Substitutions in a minibinder against a mannose-6-phosphate isomerase domain protein

The target was mannose-6-phosphate isomerase type II C-terminal domain-containing protein.

Target sequence: MEGLANYVKEDRPWGGFERFTLNEPTTVKIVSVKAGEAISLQTHANRDEFWRVLEGSGTITIDGGDFQAKAGDNYFGKRGMTHRVMGGEEGLRLLEIAFGAFDEQDITRLEDRYGRI

Starting binder: MEGLTESELMLAFYIEMMLIAKEHGFTQEEYADLIFEMTKVLDDNGPEKALEALAELKKKLDAQ

This is the structural model for those sequences.
């Protein structure tokens, strides 16, 4: 840990994330998606997100379009757009920067493999 | 930075941009511009060179 006051690490059925900053002024996370798993299809009302794939590969869905993603690819999702991340055979890790007011409760899940809808 | 994975270097790079933006009072648009411009430097030169470029920018900003 780099001495960050708002650091958290959380596990999820699909993988997990480390959140390094929280509204300072942005929120920075590394998100890890296990091989063959997926984050729910979701939207956020109060933030936009920049994503850069750090490792692995998979499929990134933004606003109904699917992209075959690999390390070095960048994506941007504006608030209100639907998005989802699916891990490929080796999984996928991405850097996420959230612009706007970040709140973990600011989520609407449209599809969820894990029954959280 | 010695012994860091490439992912750890890229995390450090993006966090440093956030810290620069905070310390120097960037608007969100200025910070987003910094991110996209420095991401291009990262893509063109690799993480070590991108971190060097960012450190030079910080020195210039701190000297103002």
């Amino acid at each position: 840990m780099e001495g960050l006051a708002n650091y958290v690490k959380e596990d999820r059925p699909w993988g997990g994330f480390e959140r390094f900053t929280l509204n300072e002024p942005t929120t920075v996370k590394i998100v890890s998606v296990k091989a063959g798993e997926a984050i729910s299809l979701q939207t956020h009302a109060n933030r936009d997100e920049f994503w850069r794939v750090l490792e692995g590969s998979g499929t990134i869905t933004i606003d109904g379009g699917d992209f075959q993603a690999k390390a070095g690819d960048n994506y941007f999702g504006k608030r209100g757009m639907t998005h989802r991340v699916m891990g490929g055979e080796e999984g996928l890790r991405l850097l996420e920067i959230a612009f706007g007011a970040f709140d973990e409760q600011d989520i609407t899940r449209l599809e969820d493999r894990y029954g959280r809808i | 930075m010695e012994g860091l994975t490439e992912s750890e270097l890229m995390l450090a790079f993006y966090i440093e941009m956030m810290l620069i933006a905070k310390e120097h009072g960037f608007t969100q648009e200025e910070y987003a511009d910094l991110i996209f411009e420095m991401t291009k430097v990262l893509d063109d030169n690799g993480p070590e060179k991108a971190l060097e470029a960012l450190a030079e920018l910080k020195k210039k900003l701190d000297a103002q």

Every structure here was modeled rather than measured, so take each effect on binding as a prediction.

The first candidate, I35L/D43W, changed the binder's second helix, where Ile35 lay against target Phe50 and Phe99, and Asp43 formed a salt bridge with target Arg52. Honestly, the prediction looked like a step backward, and the start remained the working design. No reliable binding arrangement emerged. The lost charge pair may have mattered, though either substitution could have contributed.

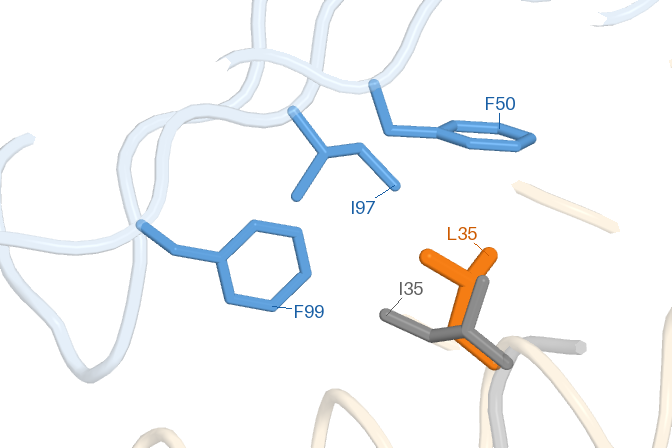
I35L near target Phe50, Ile97 and Phe99, with the old side chain gray, the new one orange and target residues blue. Throughout, dashed lines are the polar contacts of just the one model drawn; the text follows the consensus of the predictions, so the two can differ.

M18V shortened a first-helix methionine that touched target Thr21, Glu24, Pro25 and Thr26. This candidate was predicted to bind about as strongly as the working design and was not kept. Valine reached target Thr21 and Val28, while nearby binder residues picked up contacts, perhaps compensating for its shorter reach.

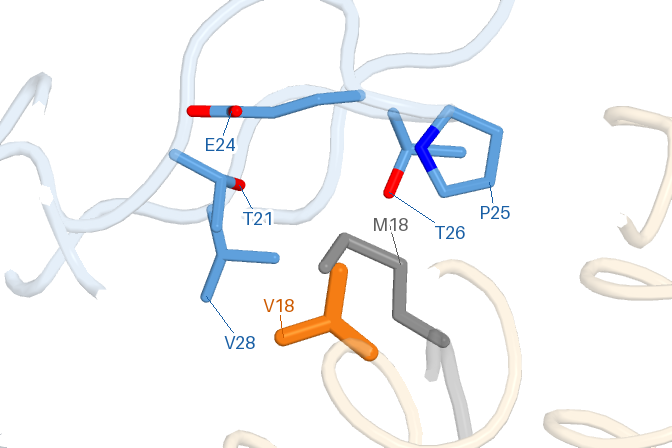
M18V beside target Thr21, Glu24, Pro25, Thr26 and Val28.

T39R/L42A replaced a second-helix threonine that grazed target Phe50, Arg52 and Asn74, and a leucine resting on that same arginine. The pair was expected to lower affinity sharply. The binder could not be placed reliably, possibly because it brought positive charge toward target Arg52 while giving up packing there.

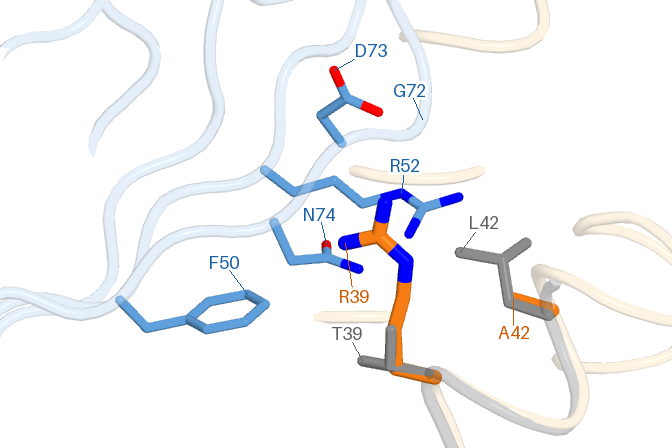
T39R/L42A laid onto the earlier design's pose, near target Phe50, Arg52 and Asn74.

D43H changed only the binder's salt-bridge partner for target Arg52. In the model, it looked like a big step backward. The complex became uncertain, which suggested that a mostly neutral histidine could not stand in for the negative charge.

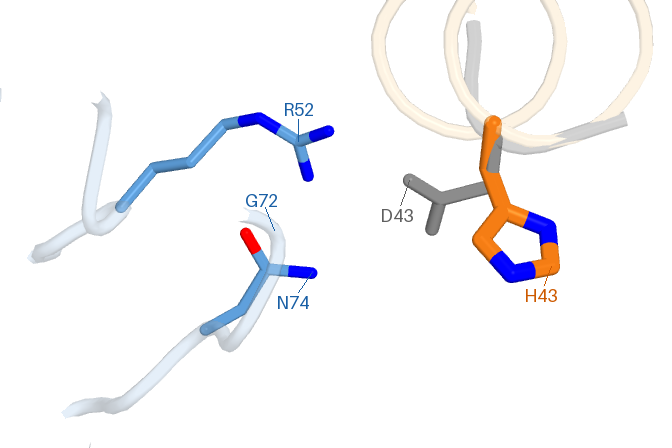
D43H near target Arg52, Gly72 and Asn74.

S7E replaced a first-helix serine that hydrogen-bonded to target Glu55. Predicted binding was stronger, and this candidate became the working design. Glutamate lay along target Ile30 and Leu54 and formed a salt bridge with target Arg93, apparently outweighing the nearby like charge of Glu55.

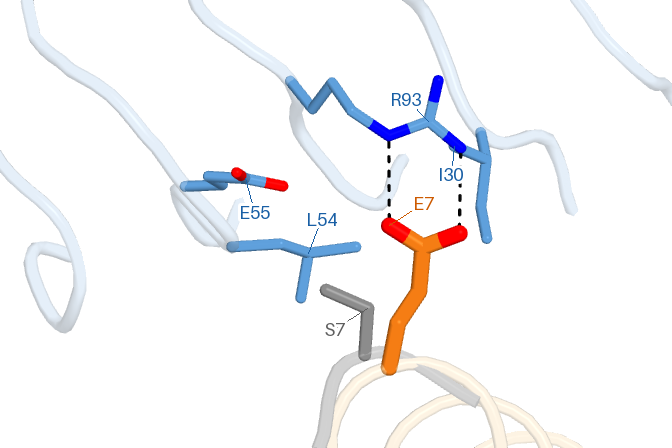
S7E among target Ile30, Leu54, Glu55 and Arg93.

K22E/E30Q altered binder Lys22, which touched target Pro25, and binder Glu30, which had no consistent partner on the target. Together they were expected to weaken affinity greatly. No dependable pose resulted, and one suspect was the new negative charge near the target loop carrying Glu24.

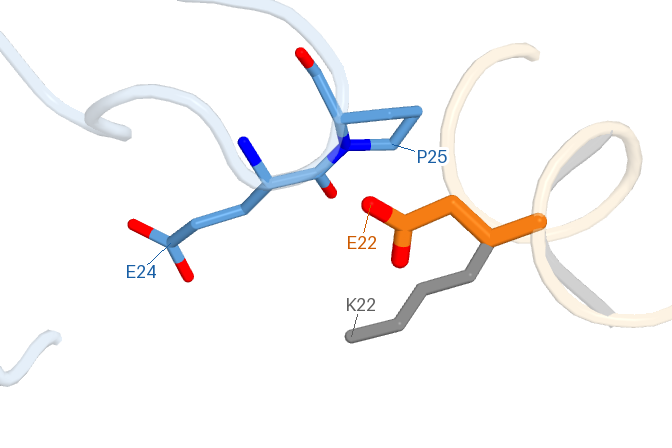
K22E laid onto the earlier design's pose, beside target Glu24 and Pro25.

I35T put a smaller, polar residue where binder Ile35 met target Phe50 and Phe99. Frankly, the computed result looked like a large setback. Threonine kept only Phe50, probably leaving this aromatic patch less well covered.

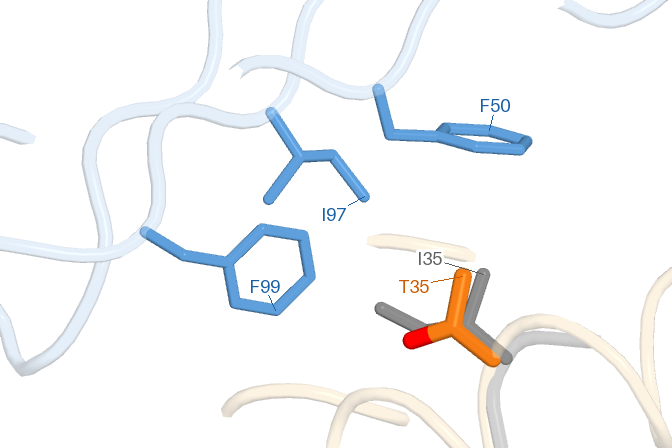
I35T facing target Phe50, Ile97 and Phe99.

Y14V removed a first-helix ring that spanned Phe50, Arg52, Leu95 and Ile97 on the target's strands. The candidate was predicted to bind far more weakly than the working design. Its placement was uncertain, and valine was presumably too short to cover that surface.

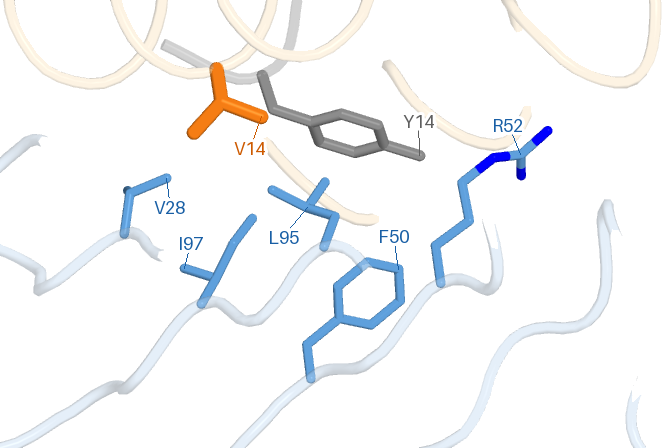
Y14V over target Phe50, Arg52, Leu95 and Ile97.

K22E then came alone, reversing the charge of the binder lysine beside target Pro25. It was expected to cut affinity severely. Again there was no trustworthy pose, so this substitution was damaging without E30Q, plausibly through repulsion from target Glu24.

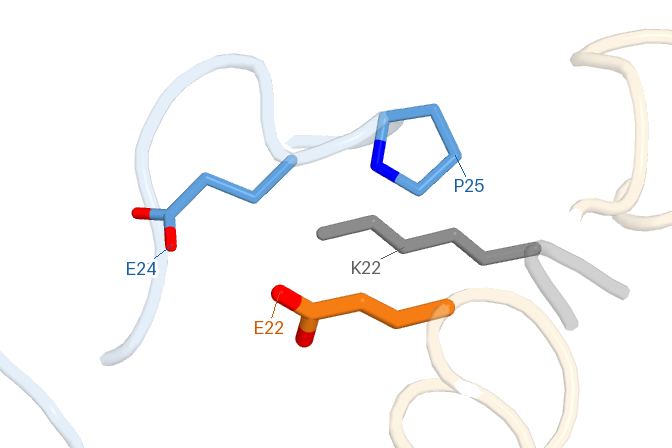
K22E next to target Glu24 and Pro25.

E7W/Y31L exchanged the glutamate paired with target Arg93 and a second-helix tyrosine that hydrogen-bonded to target Thr26 and leaned on Phe99. The prediction looked like a wash, and the working design stood. Tryptophan covered target Leu54, Glu55 and Arg93, while leucine met target Pro25 and Thr26. New packing may have offset the lost polar interactions.

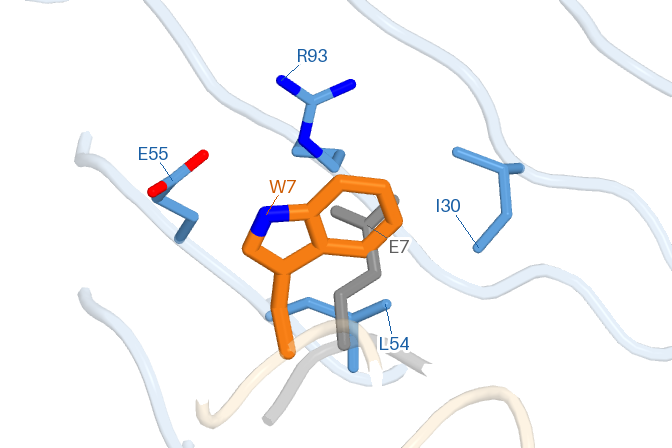
E7W beside target Ile30, Leu54, Glu55 and Arg93.

M10I replaced a first-helix methionine lying against target Arg52 and Leu54. The candidate was computed to bind more tightly than the working design and took its place. Isoleucine touched only Leu54, so the contacts did not explain the gain, although a less flexible side chain might have helped.

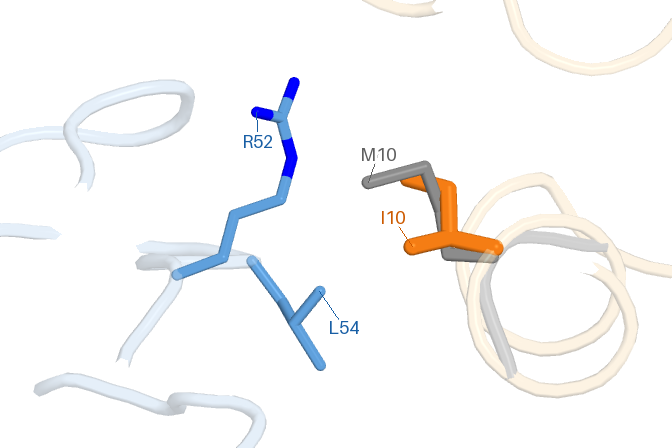
M10I near target Arg52 and Leu54.

A32I/I35T combined a change at binder Ala32, which made no steady contact, with another at the isoleucine facing target Phe50 and Phe99. The pair was expected to raise affinity, and both were carried forward. Binder Ile32 reached target Phe76 and Phe99. Binder Thr35 kept target Phe50, which binder Phe36 and Thr39 now also touched, and Phe36 added target Phe76. Since I35T alone had hurt an earlier design, Ile32 plausibly covered what threonine left open.

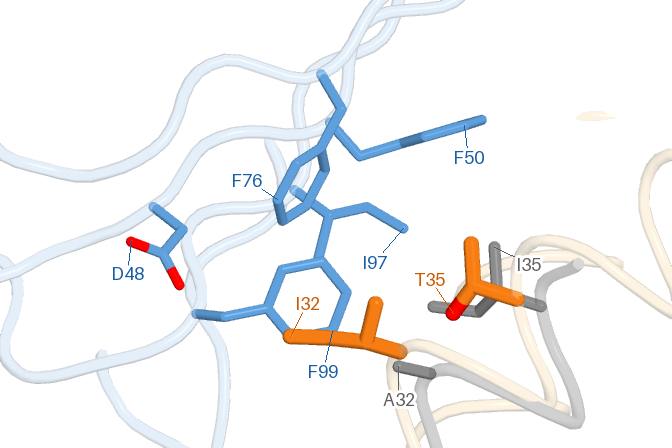
A32I/I35T against target Phe50, Phe76 and Phe99.

L11W/Q28T changed a first-helix leucine on target Phe20 and Ile30, and a second-helix glutamine on target Phe99. Honestly, the modeled mutant looked much worse. Those contacts survived and tryptophan added target Met1, so the contacts gave no clear reason for the loss.

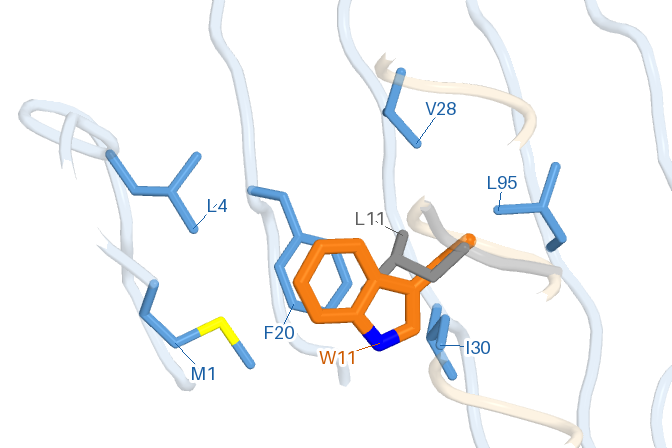
L11W near target Met1, Phe20 and Ile30.

L11V/M18Q shrank that same leucine and replaced the methionine against target Thr21, Glu24 and Pro25. Predicted binding fell far below that of the working design. Yet valine kept both partners, and glutamine hydrogen-bonded to target Thr26 and the backbone of Glu24 and Thr26. Perhaps those bonds did not repay the cost of burying a polar group, or valine fitted more loosely.

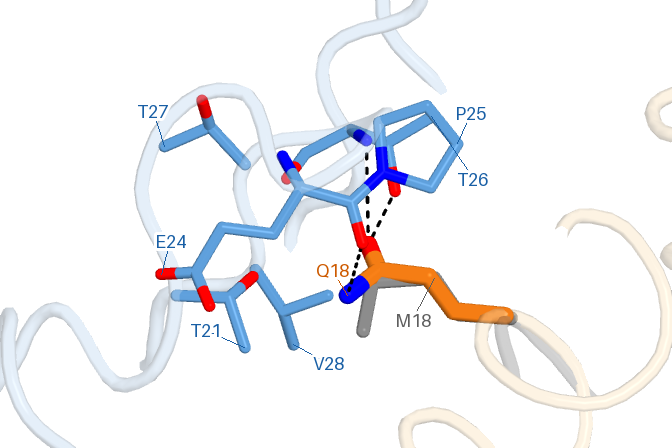
M18Q beside target Thr21, Glu24, Pro25 and Thr26.

E7L/I32Y replaced the glutamate bridging to target Arg93 and the isoleucine on target Phe76 and Phe99. These substitutions were expected to lower affinity. Tyrosine kept both rings and hydrogen-bonded to target Asp48, while leucine retained target Ile30 and Leu54. Losing the salt bridge, along with binder Gln28's contact with target Phe99, may have tipped the balance.

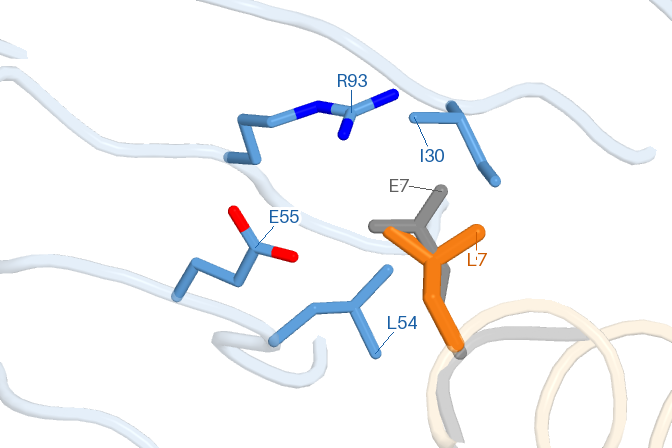
E7L among target Ile30, Leu54, Glu55 and Arg93.

I10K put a charge where the binder's isoleucine rested on target Leu54. The prediction looked like a major step backward. No convincing complex emerged, probably because lysine suited that hydrophobic contact less than methionine or isoleucine did.

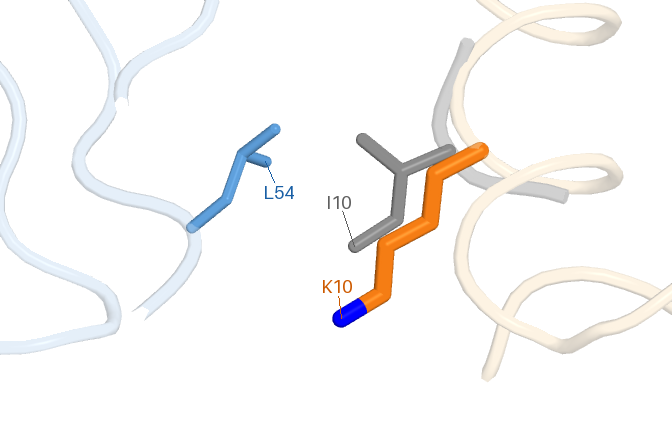
I10K beside target Leu54.

Y31K/F36K replaced two binder rings, the tyrosine on target Thr26 and Phe99 and the phenylalanine on target Phe50 and Phe76. This candidate was predicted to bind less strongly than the working design. The Thr26 hydrogen bond disappeared, position 36 lost Phe50, and binder Met18 lost its hold on the target's Glu24 loop. Any of these could have contributed.

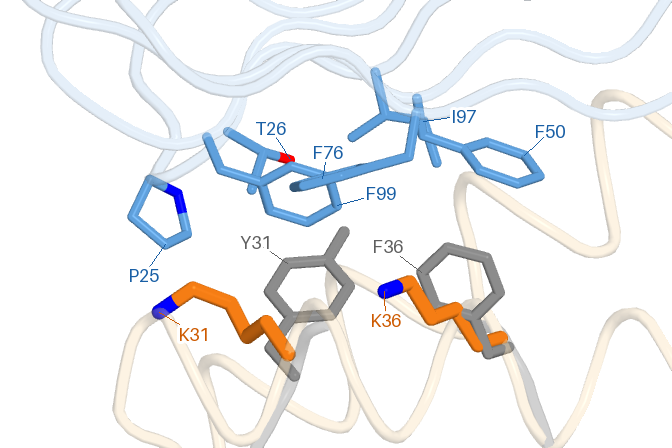
Y31K/F36K near target Thr26, Phe50, Phe76 and Phe99.

Y14I/Q28M changed the tyrosine spanning target Phe50, Arg52, Leu95 and Ile97, and the glutamine on target Phe99. The combination was expected to reduce affinity. Methionine kept Phe99, while isoleucine gained target Val28 but lost Phe50 and Arg52, again suggesting that the ring's reach mattered.

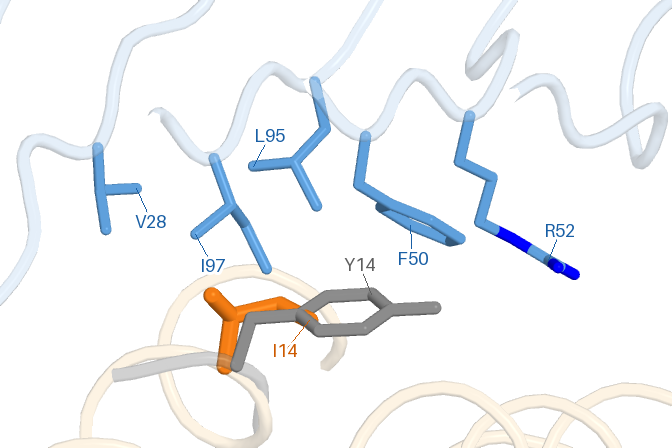
Y14I over target Val28, Phe50, Arg52, Leu95 and Ile97.

Y31H put a smaller ring in place of the binder tyrosine touching target Thr26 and Phe99. In the model it looked like a draw, and it was not kept. Histidine touched both without the hydrogen bond, while binder Gln28 gained one to target Arg79. The tyrosine's bond therefore seemed replaceable.

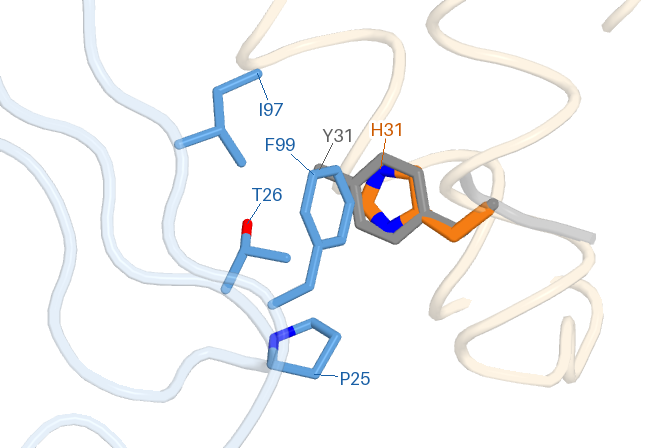
Y31H near target Pro25, Thr26, Ile97 and Phe99.

The best design overall carried S7E/M10I/A32I/I35T. Its interface was modeled with confidence, and its predicted binding was far better than that of the start.

Final binder: MEGLTEEELILAFYIEMMLIAKEHGFTQEEYIDLTFEMTKVLDDNGPEKALEALAELKKKLDAQ

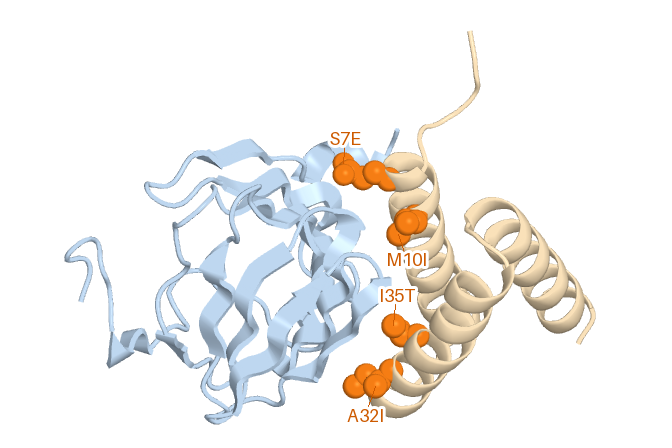
The final complex, with the target pale blue, the binder pale orange and side chains that differ from the start as orange spheres.

So what did this target want? On the binder's first helix, the predictions favored glutamate at 7 for target Arg93, isoleucine at 10 for target Leu54, and a broad tyrosine ring at 14 across the strands. Leucine at 11 and a nonpolar residue at 18 looked safest, though the evidence against alternatives came from paired substitutions. On the second helix, they favored Asp43 opposite target Arg52 and hydrophobic cover for target Phe50, Phe76 and Phe99, supplied largely by binder Ile32 and Phe36. Position 31 accepted either tyrosine or histidine.

The predictions argued against lysine at binder position 10, glutamate at 22, a small side chain at 14, losing the acid at 43, and threonine at 35 without neighboring hydrophobic support. Extra contacts or hydrogen bonds alone did not ensure better predicted binding.